# Minibinder mutations against a DUF7718 domain-containing protein

The target was a DUF7718 domain-containing protein from a Euryarchaeota archaeon.

Target sequence: MEEAERQTVWLRKTERVDSLRIIRDGRVRFYSYTYRVKDRGRWKPVVRWDNYDSQPHVDKYDENGGLIEQRPAMAKELKEVVHLATIFRRNLMAMDLAEL

Starting binder: MNPAVFEFIDLVTALAEKNLDDDEVDFTVKTRVIQESDPDDPNEENSRYRIIITIEGRAGKLKFVYDNVTYAELQELISRLERKLQ

Modelled complex:
Amino acid sequence: MEEAERQTVWLRKTERVDSLRIIRDGRVRFYSYTYRVKDRGRWKPVVRWDNYDSQPHVDKYDENGGLIEQRPAMAKELKEVVHLATIFRRNLMAMDLAEL
Amino acid sequence: MNPAVFEFIDLVTALAEKNLDDDEVDFTVKTRVIQESDPDDPNEENSRYRIIITIEGRAGKLKFVYDNVTYAELQELISRLERKLQ
């Protein structure tokens, strides 16, 4: 039995966190949590936490959606990512802290 | 997992965004699709799906459950969602 679980939390109309989890045999095999901002009618990724290839990491994106950095990071849960996204809005160097 | 599942999930998310009030905060849509397949049967058209959609926001929490969905029914749901997004 395999399950796909998508969860989207709109922090507001222009900011959201997208969660995708693939679950097999009761285990989360893959997760992806992406903080996105809406700019000029398009949803752009800002930062993503996932465990692609079974290694937790964080990906950072430029203003054109291009991947500019990928490095190992601590595993995250959706609630942590939502909390970190609210910090990003305050411009408190949240990007560097979210990458821990 | 059948790619149609991810298309369905994306369309539900798009419909939720289209109907999102400008002042809503922490609005949540969760879509779970459970694919029930015989591991010895490579034909995904024989799979069955259970779909659970939970919506939570200012007005409260709503839950929708669709059991024993066939592949053809999943494709019909996709078509209906596409029309609603027109």

All structures and binding effects described here were computed rather than measured.

## The first helix, its loop and the pairing strand

One would expect the F6E variant to bind more weakly than the starting design. Binder Phe6, in the first helix, had rested against target Leu20 and Ile22. The variant could not be placed reliably, probably because a charge suited this hydrophobic patch poorly.

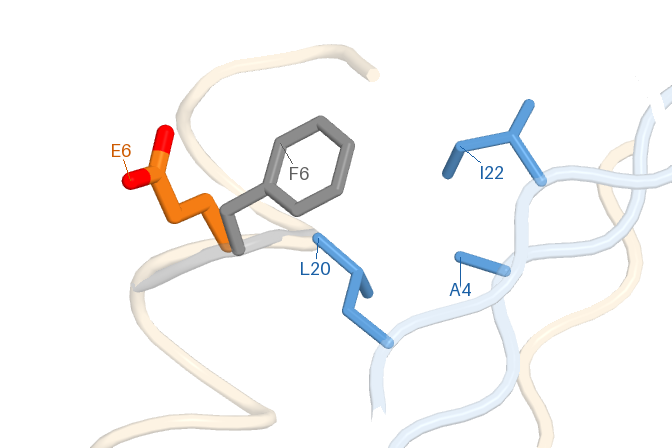
F6E near target Ala4, Leu20 and Ile22, with the old side chain gray, the new one orange and target residues blue. These views use one predicted model apiece and draw its polar contacts as dashes; only those that persist from model to model count as bonds in the text.

L20F seemed unfavorable to predicted binding. In the binder's loop, phenylalanine kept leucine's contacts with target Trp10 and Lys13 and also reached Arg12, so the contacts did not explain the decline.

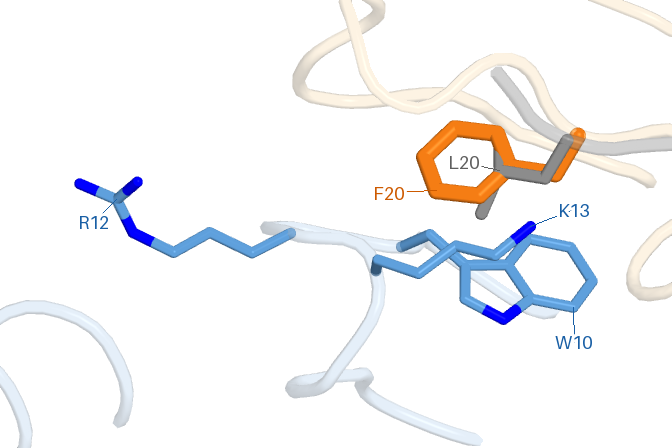
L20F beside target Trp10, Arg12 and Lys13.

F6I+D26Q was modeled next and appeared to impair binding, leaving the pose uncertain. Binder Phe6 had covered the hydrophobic patch, and Asp26, in the first strand, had paired its backbone with target Trp10. Isoleucine may have covered the patch less well, but neither mutation was isolated.

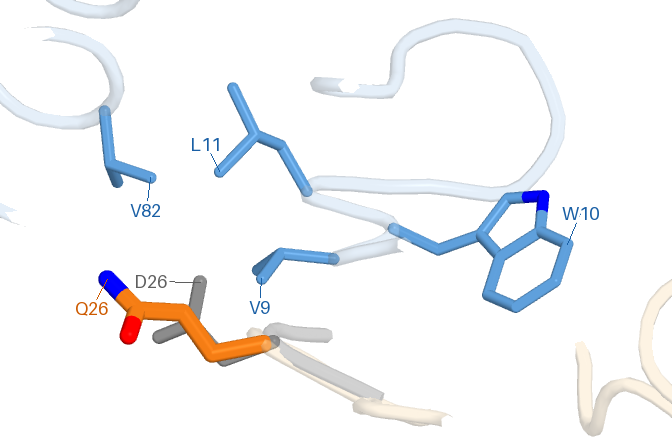
D26Q with target Val9, Trp10, Leu11 and Val82.

With L20Q+I34D, predicted affinity decreased, and no dependable pose emerged. Binder Leu20 had touched target Trp10 and Lys13, while Ile34 had lain against target Met1 and Glu3. Both sites lost hydrophobic side chains, and aspartate may have repelled Glu3.

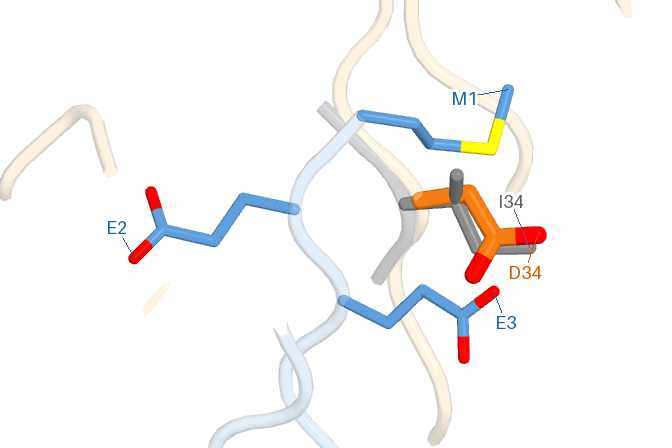
I34D near target Met1, Glu2 and Glu3.

D22Y+T28Y+I34R was annotated as affinity-reducing in the prediction, with an unresolved pose. It removed the charge behind binder Asp22's salt bridge to target Lys13, added bulk where Thr28 had met target Gln7 and Val9, and again replaced Ile34. Any of these could have mattered.

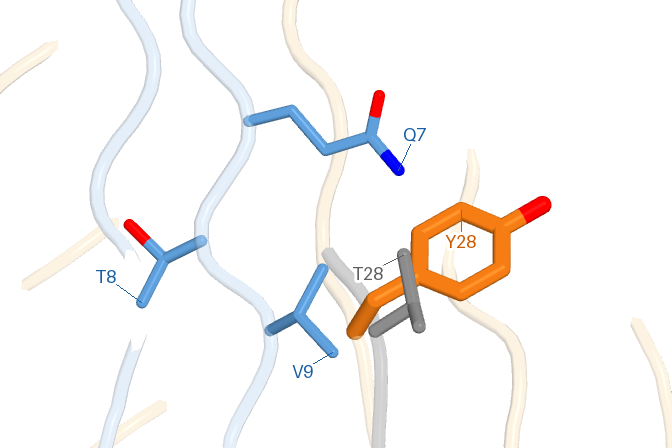
T28Y beside target Gln7, Thr8 and Val9.

One would expect L20Y+F27Y to bind more weakly than the running best. Binder Leu20 and Phe27 had both leaned on target Trp10, and the variant's placement was unreliable. As with L20F, a ring may have fitted position 20 poorly.

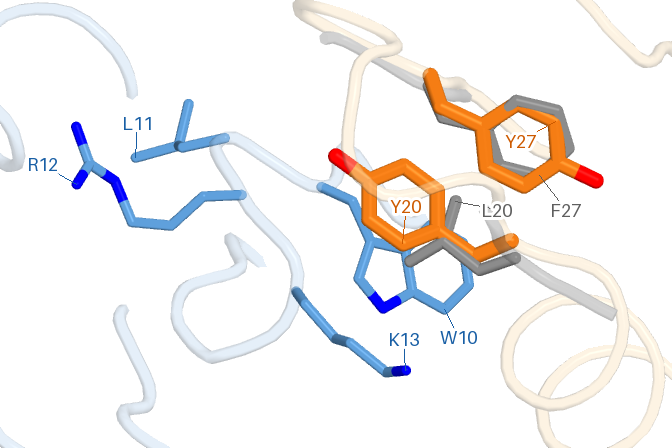
L20Y+F27Y with target Trp10, Leu11, Arg12 and Lys13.

L20F+D26E+V29F seemed strongly unfavorable to predicted binding and gave no trustworthy pose. Binder Val29 had paired with target Thr8's backbone and touched Trp10. All three mutations enlarged residues around that tryptophan, suggesting crowding, though only L20F had been tested alone.

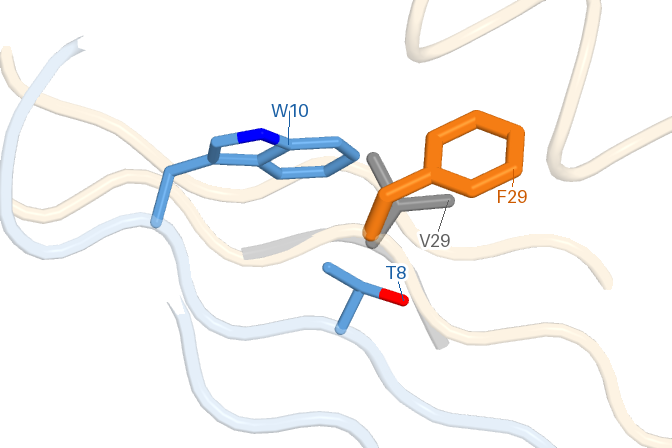
V29F near target Thr8 and Trp10.

## The strand and the helix beside it

In the model, T28S+K30L appeared to enhance binding, and it became the running best. Binder Ser28 hydrogen-bonded to target Gln7, where threonine had simply touched Gln7 and Val9. Leu30 still lay against target Glu5 and Gln7, without lysine's salt bridge to Glu5. That bridge was evidently dispensable here, though the credit could not be divided.

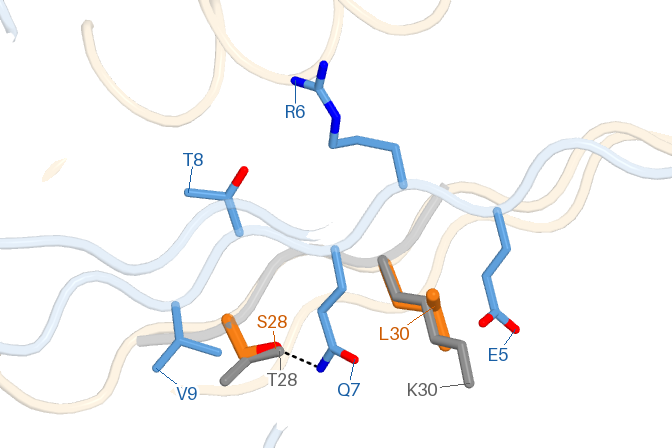
T28S+K30L with target Glu5, Arg6, Gln7, Thr8 and Val9.

As a result of D26W+T31Q+R32I, predicted affinity decreased. Binder Trp26 only grazed the target, Gln31 hydrogen-bonded to target Glu5, and position 32 lost its salt bridge to target Glu3. The strand pairing slipped: target Trp10, Thr8 and Arg6 now bonded to binder positions 28, 30 and 32 instead of 26, 29 and 31. Binder Thr13 and Ala16 also lost their grip on target Trp10, a plausible cost.

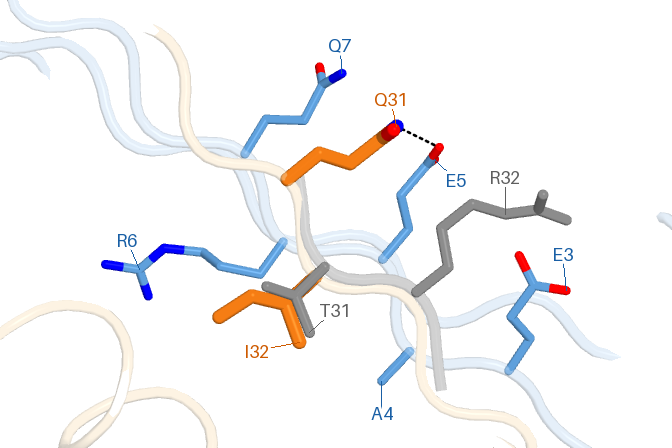
T31Q+R32I with target Glu3, Ala4, Glu5, Arg6 and Gln7.

The computed annotation for E17Y+D26N+R32H was roughly affinity-neutral, and it was not kept. Binder Glu17, in the helix, had formed salt bridges with target Arg16 and Lys38 and touched Trp10 and Trp43. Tyrosine still touched both rings and hydrogen-bonded to Lys38 and the Lys13 backbone. Binder Asn26 added backbone pairing with target Leu11, and His32 hydrogen-bonded to target Glu3. The new hydrogen bonds may have offset the lost salt bridges.

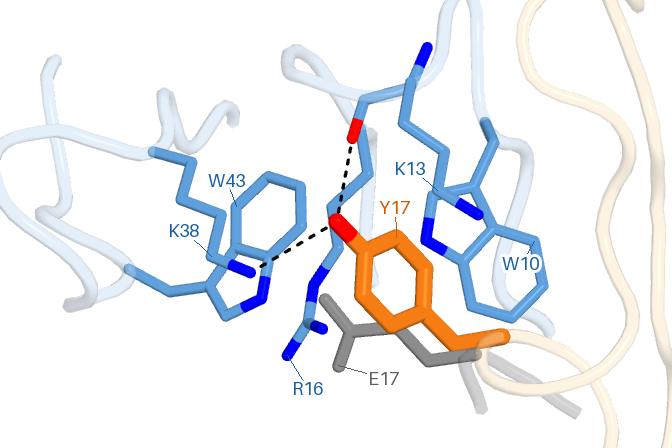
E17Y among target Trp10, Lys13, Arg16, Lys38 and Trp43.

One would expect V29F to bind about as tightly as the running best, which stayed in place. Binder Phe29 kept the backbone bond to target Thr8 but no longer touched Trp10, and binder Thr13 lost contact with Thr8. The ring appeared tolerated without adding anything.

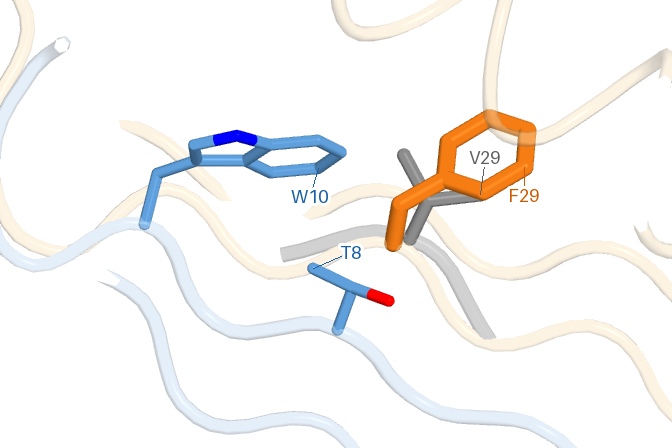
V29F beside target Thr8 and Trp10.

E17R+V29I seemed strongly unfavorable to modeled binding, and the pose became doubtful. Arginine put a positive charge where binder Glu17 had faced target Arg16 and Lys38. Repulsion seemed a likelier cause than the modest enlargement of binder Val29, but this was not isolated.

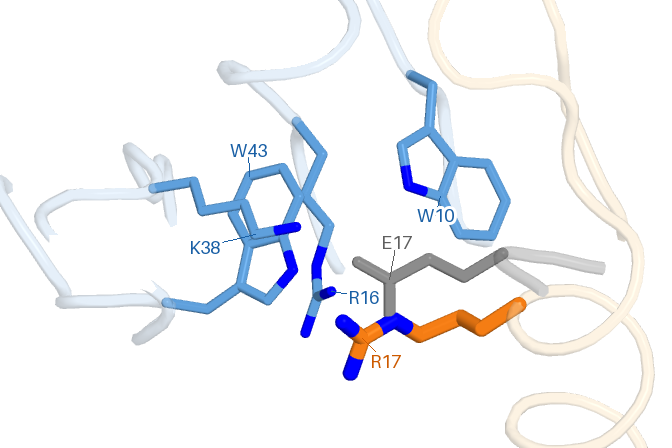
E17R near target Trp10, Arg16, Lys38 and Trp43.

R32Y was modeled alone and appeared to enhance binding, so it was carried forward. Binder Arg32 had formed a salt bridge with target Glu3 and touched Glu5; tyrosine instead lay against target Arg6 and paired with its backbone. The strand shifted, with binder Ser28 replacing Asp26 opposite target Trp10 and binder Val25 reaching target Arg12 and Lys13. Binder Ala16 lost target Trp10, and Glu17 lost target Arg16. Tyrosine's preference for strands may have helped, but a similar shift had accompanied a decline earlier.

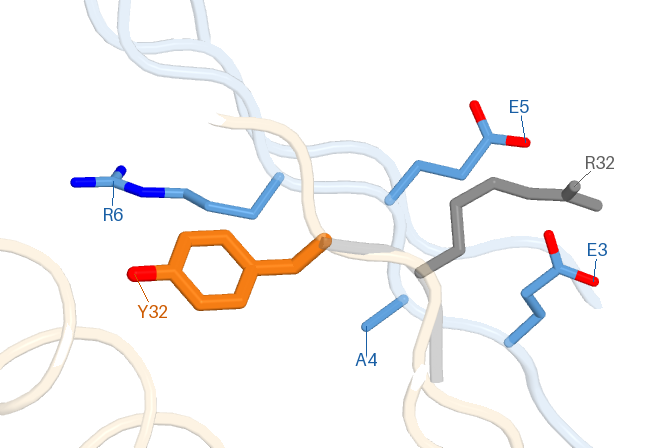
R32Y with target Glu3, Ala4, Glu5 and Arg6.

## Around target Trp10 and along the strand

With T13L+E17F, predicted affinity fell sharply, and the binder could not be positioned reliably. Binder Thr13 had touched target Trp10, and leucine added bulk there. Phenylalanine could not replace Glu17's polar bonds to target Lys38 and Trp43, and it lacked the hydroxyl that tyrosine had offered.

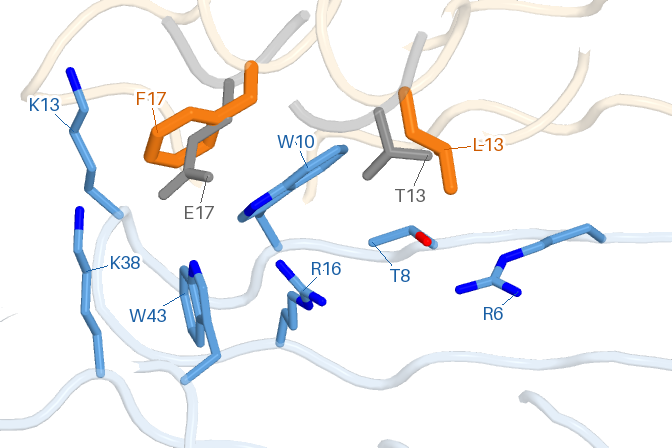
T13L+E17F with target Arg6, Thr8, Trp10, Lys13, Arg16, Lys38 and Trp43.

The predicted annotation for F27Y was affinity-reducing. Binder residue 27 kept its backbone bond to target Trp10 and switched its side-chain contact from Leu11 to Trp10. Binder Ala16, Glu17 and Leu20 regained earlier contacts, while Val25 and Ser28 lost their recent ones. This exchange did not clearly explain the decline.

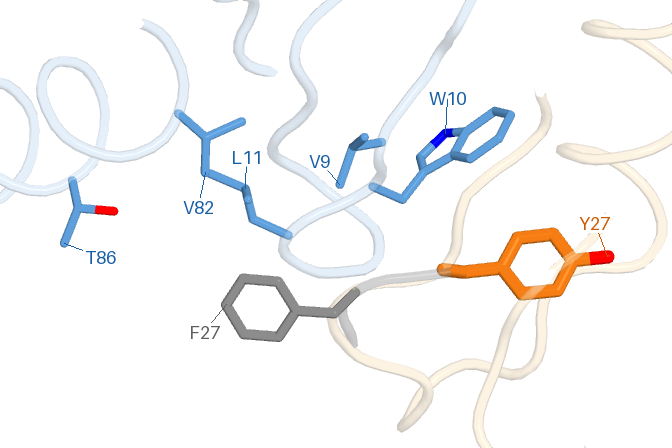
F27Y near target Val9, Trp10, Leu11, Val82 and Thr86.

One would expect D26L+V29N+I34R to bind far more weakly than the running best. Binder Asp26 had been only marginally in contact, but Val29 had touched target Val9 and Ile34 had paired with target Ala4's backbone. No reliable pose was found; losing both branched, strand-favoring residues may have loosened the pairing.

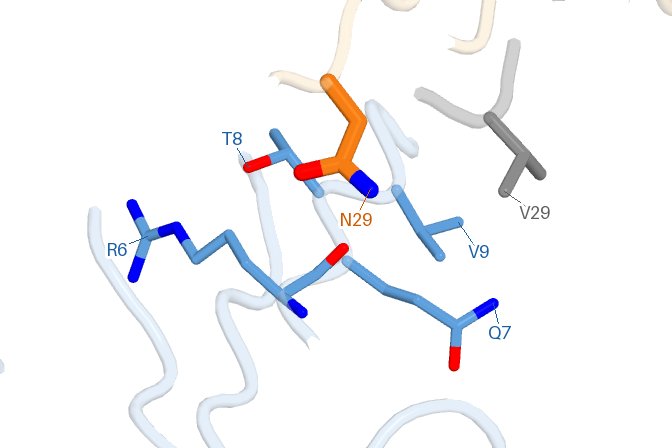
V29N laid onto the earlier design's pose, with target Arg6, Gln7, Thr8 and Val9.

I9Q+T13V+F27Y seemed favorable to predicted binding and became the running best. In the binder's helix, Gln9 kept isoleucine's contact with target Arg6 and added a hydrogen bond to the Ala4 backbone. Val13 touched target Arg6, Thr8 and Trp10, where threonine had reached only Trp10, and binder Asp10 gained a salt bridge to Arg6. Binder Tyr27 met target Trp10, and the original strand pairing returned. Since F27Y alone had been unfavorable, the helix mutations probably supplied the gain or made the tyrosine useful.

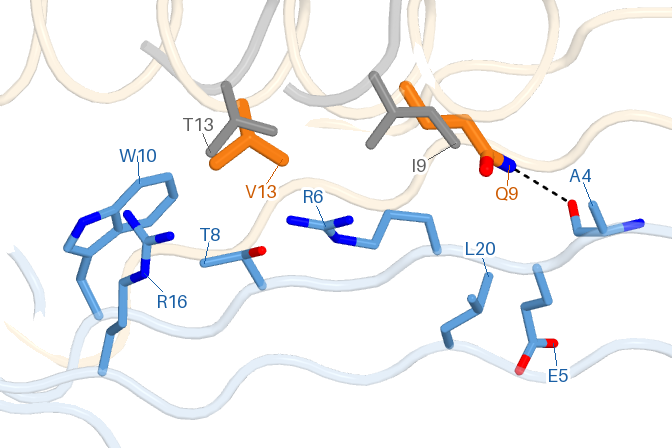
I9Q+T13V with target Ala4, Glu5, Arg6, Thr8, Trp10, Arg16 and Leu20.

When modeled, D26P+Y32R+K63E appeared to impair binding. Binder Pro26, which has no amide hydrogen, lost the backbone bond to target Trp10, and binder Asp22 lost its salt bridge to target Lys13. Binder Tyr32 had hydrogen-bonded to target Glu3 and touched Glu5; arginine formed salt bridges with both, which did not rescue the variant. Binder position 63, in the third strand, had no lasting target contact either way.

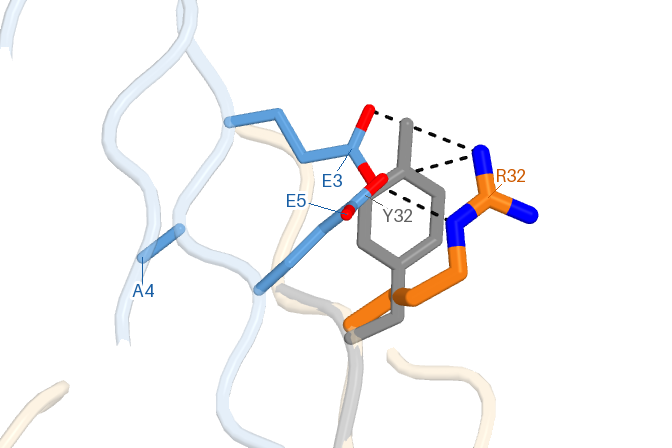
Y32R beside target Glu3, Ala4 and Glu5.

As a result of E17L, predicted affinity dropped steeply, and the pose was uncertain. Leucine could form neither binder Glu17's salt bridge to target Lys38 nor its hydrogen bond to Trp43. This single mutation suggested that hydrophobic contact alone was insufficient there.

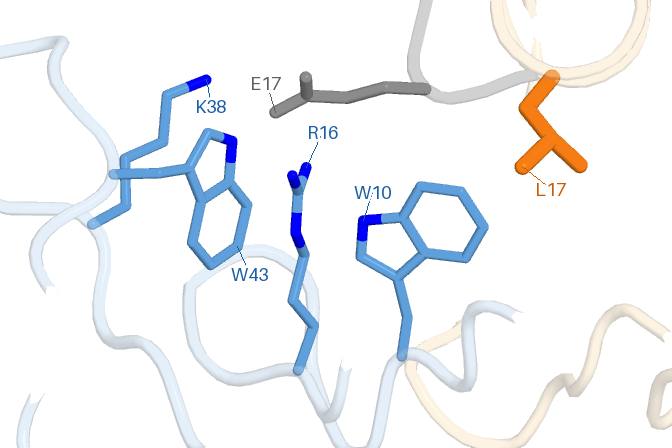
E17L laid onto the earlier design's pose, with target Trp10, Arg16, Lys38 and Trp43.

## The assembled interface

The best design carried I9Q+T13V+F27Y+T28S+K30L+R32Y. It was predicted to bind far better than the start, with a confidently modeled interface.

Final binder: MNPAVFEFQDLVVALAEKNLDDDEVDYSVLTYVIQESDPDDPNEENSRYRIIITIEGRAGKLKFVYDNVTYAELQELISRLERKLQ

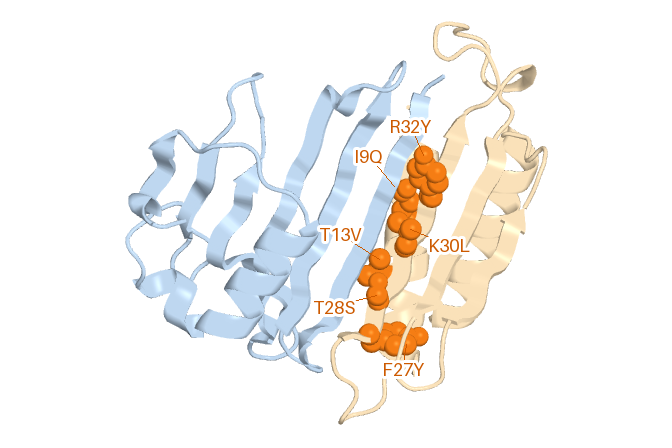
The whole final complex, with the target pale blue, the binder pale orange and side chains that differ from the start as orange spheres.

The predictions favored a binder strand, spanning positions 26 to 35, paired with the target backbone from Trp10 to Glu2. Tyrosine at binder position 32 had the clearest support, and Ser28 and Leu30 were favored together. Binder Val13, Ala16, Glu17, Leu20, Tyr27 and Val29 surrounded target Trp10, although Tyr27 was favored only alongside Gln9 and Val13.

Binder position 17 appeared to need a hydrogen-bond acceptor for target Lys38: glutamate served, and tyrosine was tolerated in combination. The favored design also kept Phe6 on target Leu20 and Ile22, Ile34 against target Met1 and Glu3, and acidic residues at 10, 22 and 40 opposite target Arg6, Lys13 and Arg24.

The predictions argued against glutamate at binder position 6, phenylalanine at 20 and leucine at 17. Less directly, from combined mutations, they disfavored arginine or phenylalanine at 17, charges at 34 and proline at 26.